The target is a bacterial UDP-N-acetylglucosamine:LPS N-acetylglucosamine transferase: MKKDIKICLVGSSGGHLTHLYLLKDFWEEYDRFWVTFDKDDANSVLEYEKKYYCYFPTNRNIKNLFKNTMLAIKVLKKEKPDLIISSGAAVAVPFFYIGKLFGAKTVYLEVFDRIDSPTLTGKLVKPVTDKFLVQWEELEKIYKNSKNIGGIF

The starting binder is a nanobody of 125 residues: QVQLQESGGGTVQPGGSLKLSCSAAPETTLSDYNIGWFRQAPGQEREFVAGINGDLDLPYYADSVKGRFTISRDNAMNAVYLQMNSVKAEDTAVYYCAARSGVLFRKRPQYYDYWGQGTQVTVSS

This is the structural model for those sequences.
């Protein structure tokens, strides 16, 4: 990984965004931009951050999946990030698949409150995820080649 | 369980260079860990100097050492190096190598599970 990288952080608002924000030591020294929902909590947390707004709701919504795929193509072609990291939710899917096509490395963090069962988003991004991170031993057994990092709190 | 060994400490003149090494026994693969260099001057708290993410090889630097220090990893030698250039009197401290498992890099000492014994760096004319 080169020293001067650009990081794309993709997360819906709420808990998913909080999980990414808690990784501040990881991303704060690097050039970065966010993809999130245009909601009050996201806008407050990311007030001084460069951000793009994606379409919601994202779970089981084919129309917004298409719109977010087109957004991913536009944003990722413009920004050309070296690394894409996400905690979900479904908005991670188009960004990971399009990101791999553009040569980005992908890191997925399964959410903390999933102790022993995979999310649908986790299952869908696994084939295109270079580093798949879990926080619980039970998920480590389910996601082959994942890495248990313990709790992030 | 993980045993870290620092080496390369010593006395160096201001503006000079020194290279610190952090190594582990062969049963411990350092590339699986986030490795951090910390330093402690007398009467001071341990402070972050530089680190390298285990899985992604992303370097991290404290503001006070950016542009002067370079961290690197040599997987064949199972070692992490801290190249200290343009050293200053303020760099005088005991330097510790520390390891944290996982991909997520952290800068605070309490997040690191394994520590070396430290190596003294003294910057004096």
């Amino acid at each position: 990984m080169k020293k001067d990288i650009k990081i794309c952080l993709v997360g819906s608002s709420g808990g998913h965004l909080t999980h990414l924000y808690l990784l501040k030591d990881f991303w704060e020294e690097y050039d970065r931009f966010w993809v999130t929902f245009d909601k009050d909590d996201a806008n407050s947390v990311l007030e001084y951050e460069k951000k793009y707004y994606c379409y919601f709701p994202t779970n089981r919504n084919i129309k917004n999946l298409f719109k977010n795929t087109m957004l991913a193509i536009k944003v990722l072609k413009k920004e050309k990030p070296d690394l894409i990291i996400s905690s979900g939710a479904a908005v991670a899917v188009p960004f990971f698949y399009i990101g791999k096509l553009f040569g980005a490395k992908t890191v997925y963090l399964e959410v903390f409150d999933r102790i022993d069962s995979p999310t649908l988003t986790g299952k869908l991004v696994k084939p295109v995820t270079d580093k798949f991170l879990v926080q619980w031993e039970e998920l480590e057994k389910i996601y082959k080649n994942s890495k248990n990092i313990g709790g992030i709190f | 369980q993980v045993q870290l060994q620092e080496s390369g400490g010593g006395t160096v003149q201001p503006g000079g260079s020194l290279k610190l090494s952090c190594s582990a026994a062969p049963e411990t693969t350092l590339s699986d860990y986030n490795i951090g260099w910390f330093r402690q001057a007398p009467g001071q708290e341990r402070e972050f100097v530089a680190g390298i993410n285990g899985d992604l090889d992303l370097p991290y630097y404290a503001d006070s050492v950016k542009g002067r220090f370079t961290i690197s990893r040599d997987n064949a030698m199972n070692a992490v190096y801290l190249q200290m250039n343009s050293v200053k009197a303020e760099d005088t401290a005991v330097y510790y190598c520390a390891a944290r498992s996982g991909v997520l890099f952290r800068k605070r000492p309490q997040y690191y599970d394994y520590w070396g014994q430290g190596t003294q760096v003294t910057v004096s004319s």

Every structure and binding effect described here is computed, not measured. Numbering runs sequentially along each chain, without an antibody scheme.

The site combines hydrophobic target residues, including Phe26, Val107, Leu133 and Ile149, with acidic Asp25, Glu28 and Glu29 and basic Lys131 and Lys147. The nanobody's CDR2 loop gathers around target Phe26 and pairs with those lysines, while CDR3 reaches the target's acids, Leu133 and Ile149. Each design makes substitutions in the template, the best binder so far.

Is binding impaired by Leu104Tyr with Arg106Val?

Prediction: Yes, severely. In the template's CDR3, Leu104 rests against target Leu23 and Ile149, and Arg106 hydrogen-bonds to the backbone of target Leu22 and Ile152. The variant cannot be placed reliably. Valine cannot make those side-chain bonds, and tyrosine may fit poorly in leucine's place, so either could be responsible.

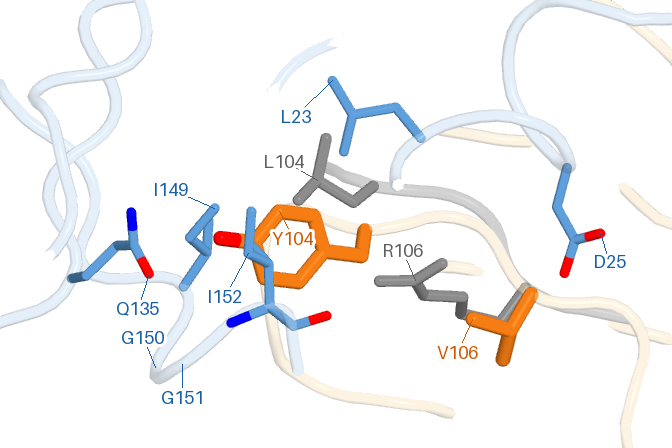
Leu104Tyr and Arg106Val overlaid on the template's pose near target Leu23, Ile149 and Ile152, with old side chains gray, new ones orange and target residues blue. Dashes in these pictures mark polar contacts in a single prediction; the text goes by what most predictions agree on, which may be fewer bonds.

What verdict describes the binding consequence of Tyr60Val with Val103Leu?

Prediction: None, or nearly so, although the binder sits differently. In CDR2, Tyr60's contacts with target Phe26, Glu29 and Tyr30 give way to valine against target Ile5. In CDR3, Leu103 keeps target Leu133 and adds packing and a backbone hydrogen bond with target Ile152. Gains may offset losses, and the template stays.

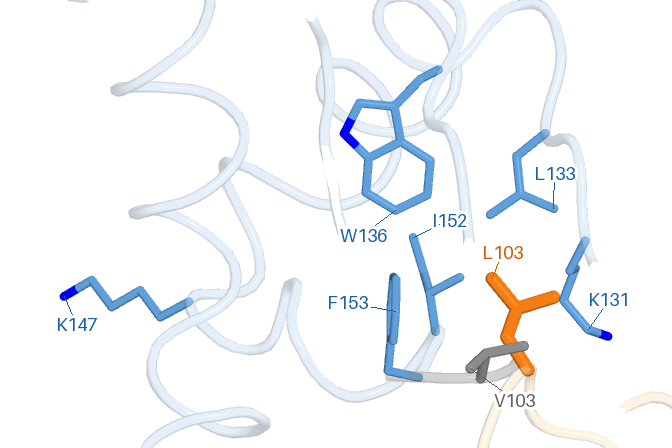
Val103Leu near target Leu133, Ile152 and Phe153.

What's Asp55Ala likely to do to binding?

Prediction: Likely diminish it. Asp55 in CDR2 forms salt bridges with target Lys131 and Lys147. Alanine has no charge to offer them, and no dependable pose emerges. Because this substitution comes alone, it suggests that an acid beside these lysines is useful.

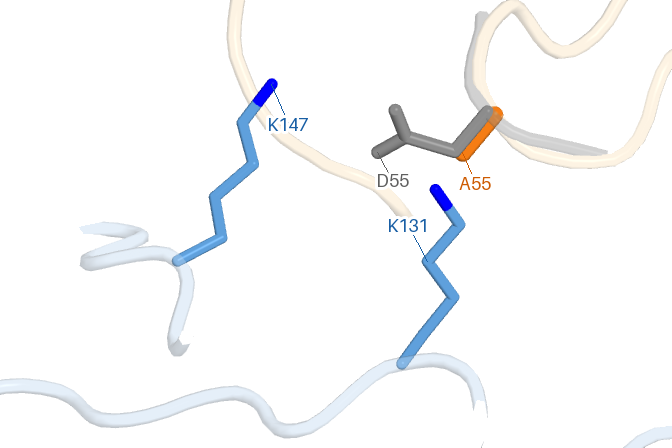
Asp55Ala beside target Lys131 and Lys147.

Is binding impaired by combining Asp32Trp, Phe105Trp and Lys107Asn?

Prediction: Yes, impaired. Asp32 in CDR1 makes a backbone hydrogen bond to target Lys147. In CDR3, Phe105 only grazes the target, while Lys107 forms salt bridges with target Glu28 and Glu29. Losing that positive charge is a plausible cost, but the new pose is uncertain, and the bulky tryptophans could also contribute.

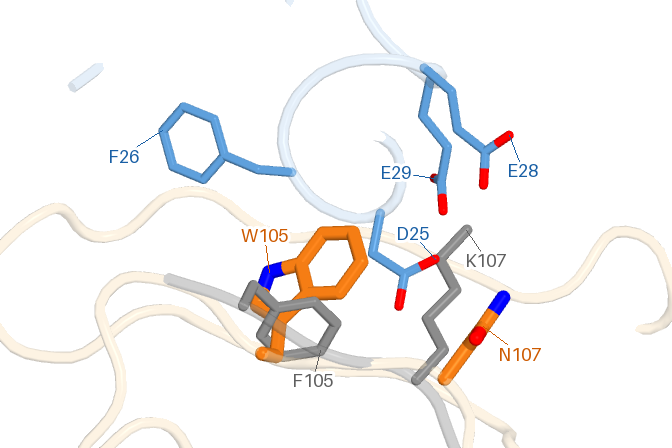
Lys107Asn and Phe105Trp overlaid on the template's pose near target Asp25, Phe26, Glu28 and Glu29.

What is the binding consequence of Leu56Ile?

Prediction: Decline. Leu56 in CDR2 lies against target Phe26 and Val107, whereas the isoleucine variant finds no convincing placement. Isoleucine is just as large and similarly hydrophobic but branches closer to the backbone, so shape appears to matter here.

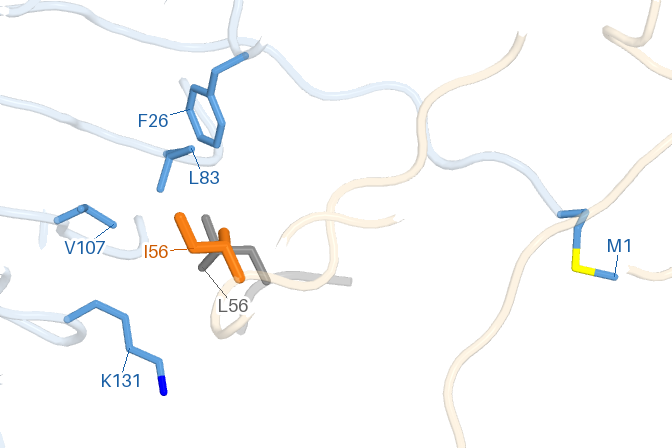
Leu56Ile among target Phe26, Leu83 and Val107.

What are Leu56Trp, Tyr60His and Val103Pro together likely to do to binding?

Prediction: Likely enhance it. Where Leu56 meets target Phe26 and Val107, Trp56 spans target Met1, Leu83, Val107 and Lys131. The binder's His60 keeps only tyrosine's packing against target Phe26, which binder Leu104 now also reaches. Pro103 in CDR3 holds target Leu133 and adds target Ile149. The broad indole may cover this hydrophobic patch better, but the credit belongs to the set, which becomes the template.

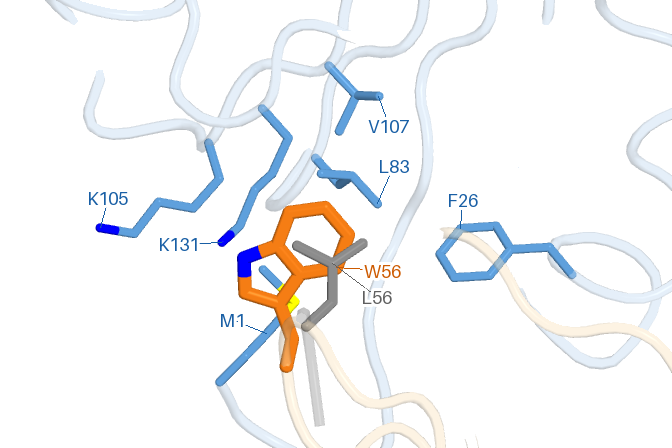
Leu56Trp among target Met1, Leu83, Val107 and Lys131.

Does binding suffer with Asn53Phe, Trp56Tyr and Lys107Asn?

Prediction: Yes, greatly. Asn53 in CDR2 only brushes target Phe26, and phenylalanine adds bulk there. Tyrosine offers less hydrophobic surface than the binder's Trp56, and asparagine cannot replace Lys107's salt bridges to target Glu28 and Glu29. No trustworthy pose results, and these possible costs cannot be separated.

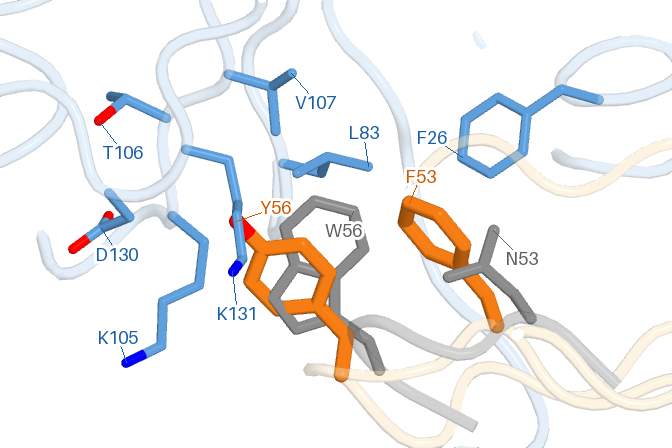
Trp56Tyr and Asn53Phe near target Phe26, Leu83, Val107 and Lys131.

Which word sums up the effect of Asn34Asp on binding?

Prediction: Improvement, and a large one. Neither residue at this CDR1 position touches the target steadily, so direct contacts do not explain it. Elsewhere, binder Asp32 and Gly102 gain backbone hydrogen bonds to target Lys147, and binder Ser101 bonds to the backbone of target Asn148. The binder's Asp55 loses its bridge to target Lys147, and its Pro103 leaves target Ile149. The new acid may act indirectly, by altering how the loops settle. This design becomes the template.

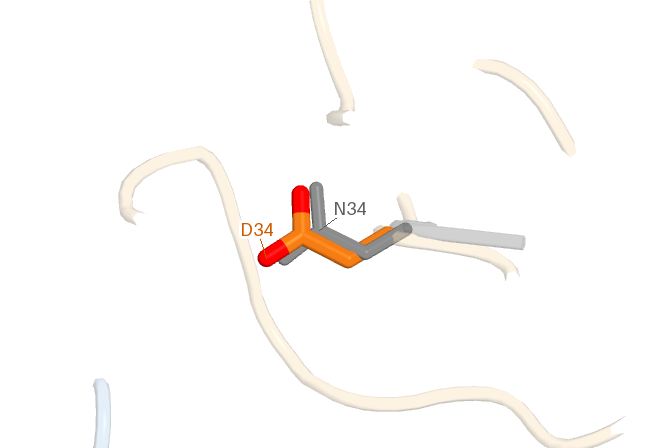
Asn34Asp, with no target residue close enough to be drawn.

What's Asn53Met with Trp56Leu likely to do to binding?

Prediction: Likely diminish it sharply. The binder's Met53 finds no lasting partner, and its Leu56 touches only target Asp130 and Lys131, giving up tryptophan's hold on target Met1, Phe26, Leu83 and Val107. The pose shifts, and despite some new contacts, binder Leu58 and Pro59 lose their grip on target Tyr30. Reduced hydrophobic coverage is a reasonable explanation, though methionine may share the blame.

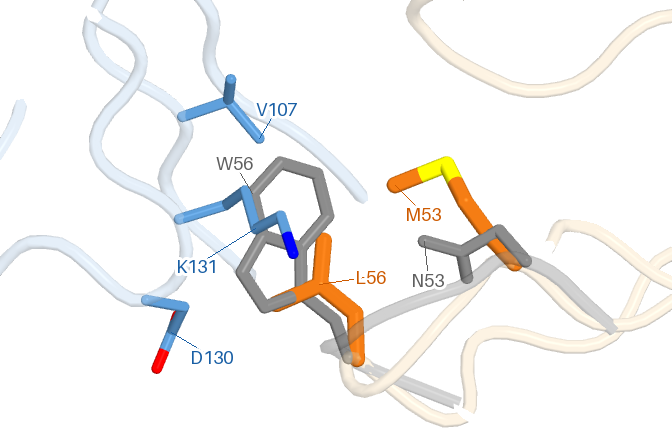
Trp56Leu and Asn53Met near target Val107, Asp130 and Lys131, with the old binder laid onto the new pose.

Is binding impaired by Trp56Leu, His60Tyr and Pro103Val, which restore the starting residues while keeping Asp34?

Prediction: Yes, severely. The binder adopts a different pose, with Leu56 against target Lys105, Val107 and Asp130, and Tyr60 against target Ile5 and Tyr30. Neither position retains target Phe26. The binder's Val103 reaches further than proline, including to target Ile152 and Phe153, but that does not compensate. The template evidently owes its standing to more than Asp34.

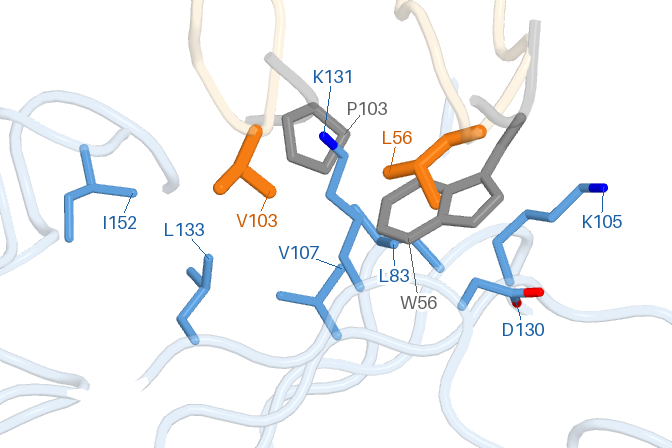
Trp56Leu and Pro103Val near target Val107, Leu133 and Ile152, with the old binder laid onto the new pose.

What follows for binding from Phe105Lys, Arg106Val and Lys107Arg?

Prediction: Decline, and a steep one. In CDR3, Phe105 has little contact to lose, but Arg106 packs against target Ile152 and bonds to its backbone. Arginine at 107 preserves the charge facing target Glu28 and Glu29 while changing its geometry. The variant's placement is unresolved. Arg106Val again accompanies a large loss, which casts suspicion on it without isolating it.

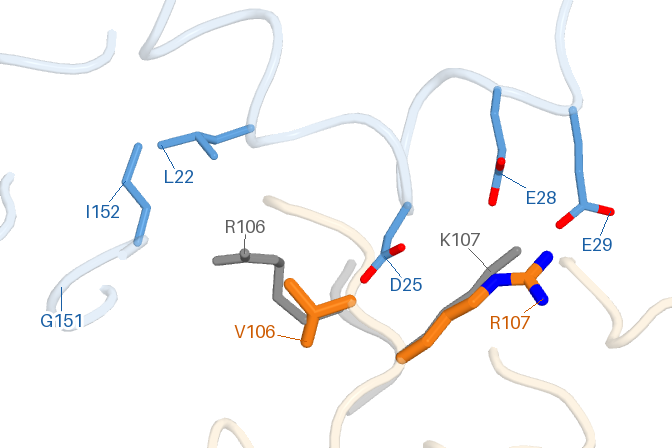
Lys107Arg and Arg106Val overlaid on the template's pose near target Glu28, Glu29 and Ile152.

What are Pro59Thr, Ser101Trp and Gly102Tyr likely to do to binding?

Prediction: Likely diminish it greatly. Pro59 in CDR2 and Ser101 and Gly102 in CDR3 make hydrogen bonds involving backbone atoms with target Tyr30, Asn148 and Lys147, respectively. Large rings may obstruct that close approach, and threonine may loosen CDR2, although there is no reliable pose to confirm either idea.

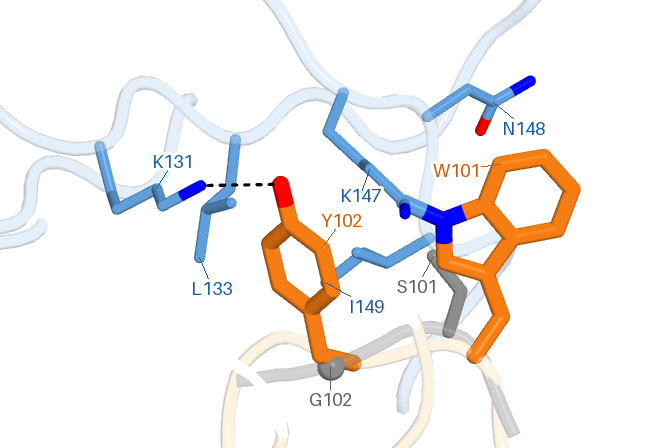
Gly102Tyr and Ser101Trp near target Lys147, Asn148 and Ile149.

Is binding weakened by Pro59Ile with Ser101Glu?

Prediction: Yes, by a wide margin. The binder's Ile59 merely skims target Tyr30, and its Glu101 scarcely meets target Asn148, forming no salt bridge with nearby target Lys147. The old hydrogen bonds at both positions disappear, as do those from binder Tyr61 and Gly102. Although binder Asp55 regains target Lys147, close backbone fit seems to matter more.

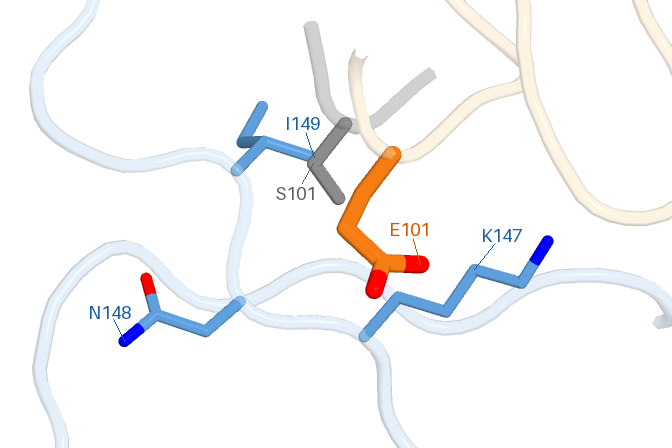
Ser101Glu beside target Lys147, Asn148 and Ile149.

What verdict captures the binding consequence of Arg108Asn with Tyr111Phe?

Prediction: Improvement. In CDR3, position 108 only grazes target Asp25 before and after. The binder's Tyr111 bonds to the backbone of target Ile152 and Phe153 and leans on the latter, while phenylalanine loses those bonds but packs against both. Binder Asn53 also settles against target Phe26. A nonpolar ring may suit this hydrophobic end of the target, though either substitution could supply the gain. Both enter the template.

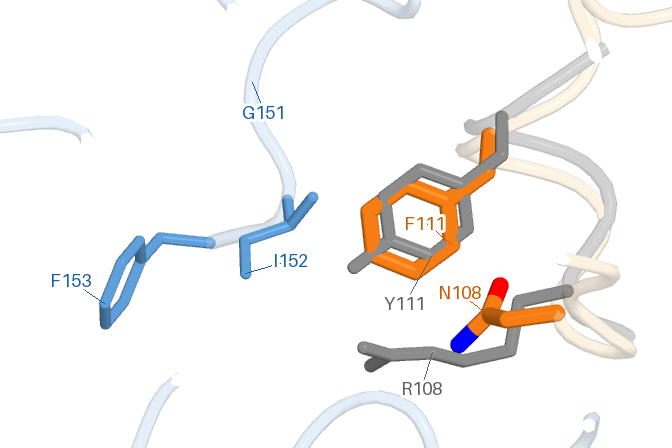
Tyr111Phe and Arg108Asn with target Gly151, Ile152 and Phe153.

What's Asp55Arg likely to do to binding?

Prediction: Likely diminish it. Arginine at this CDR2 position still lies against target Lys131, but the salt bridge gives way to neighbouring positive charges. Together with the alanine result, this points to a preference for negative charge, and the template keeps Asp55.

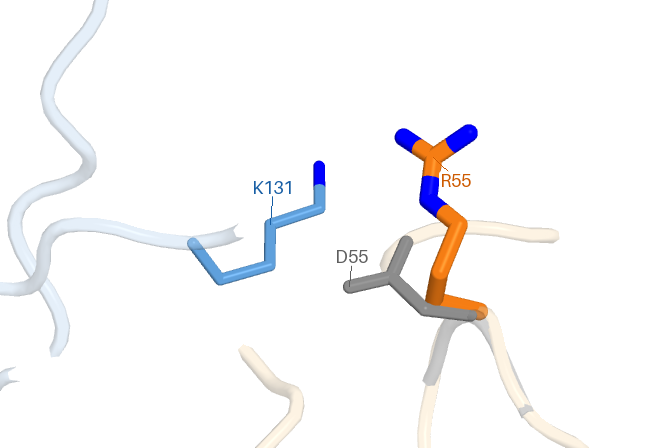
Asp55Arg beside target Lys131.

The best design overall, predicted to bind far better than the start, carries Asn34Asp, Leu56Trp, Tyr60His, Val103Pro, Arg108Asn and Tyr111Phe: QVQLQESGGGTVQPGGSLKLSCSAAPETTLSDYDIGWFRQAPGQEREFVAGINGDWDLPHYADSVKGRFTISRDNAMNAVYLQMNSVKAEDTAVYYCAARSGPLFRKNPQFYDYWGQGTQVTVSS

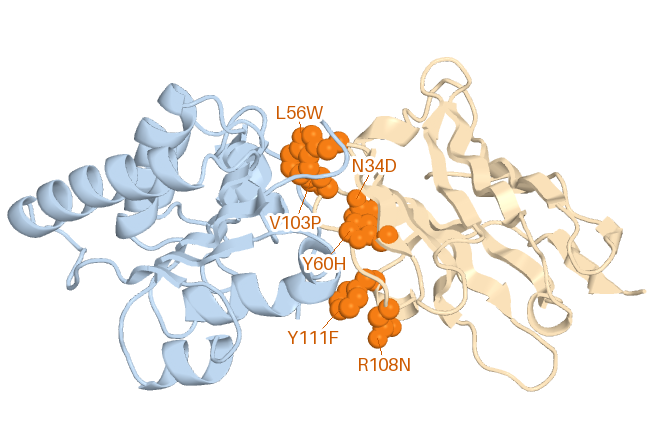
The final complex, with the target pale blue, the binder pale orange and side chains that differ from the start as orange spheres.

So what does this target want from a binder? The predictions favor broad hydrophobic coverage. In CDR2, Trp56 and Leu58 cover the patch around target Met1 and Phe26, with His60 alongside. In CDR3, Pro103 and Leu104 meet target Leu133, and Phe111, introduced with Asn108, meets target Ile152 and Phe153.

Around that core, they favor an acid at binder position 55 facing target Lys131, lysine at 107 facing target Glu28 and Glu29, and arginine at 106 reaching the target backbone. They also favor keeping the binder's compact Pro59, Ser101 and Gly102 for close hydrogen bonding, and its Asp34 despite the absence of steady contact.

The predictions argue most directly against removing or reversing the charge at binder position 55 and against isoleucine at 56. Less certainly, since these substitutions come in groups, they discourage shrinking the binder's Trp56, replacing its Arg106 or Lys107, and adding bulk at 59, 101 or 102.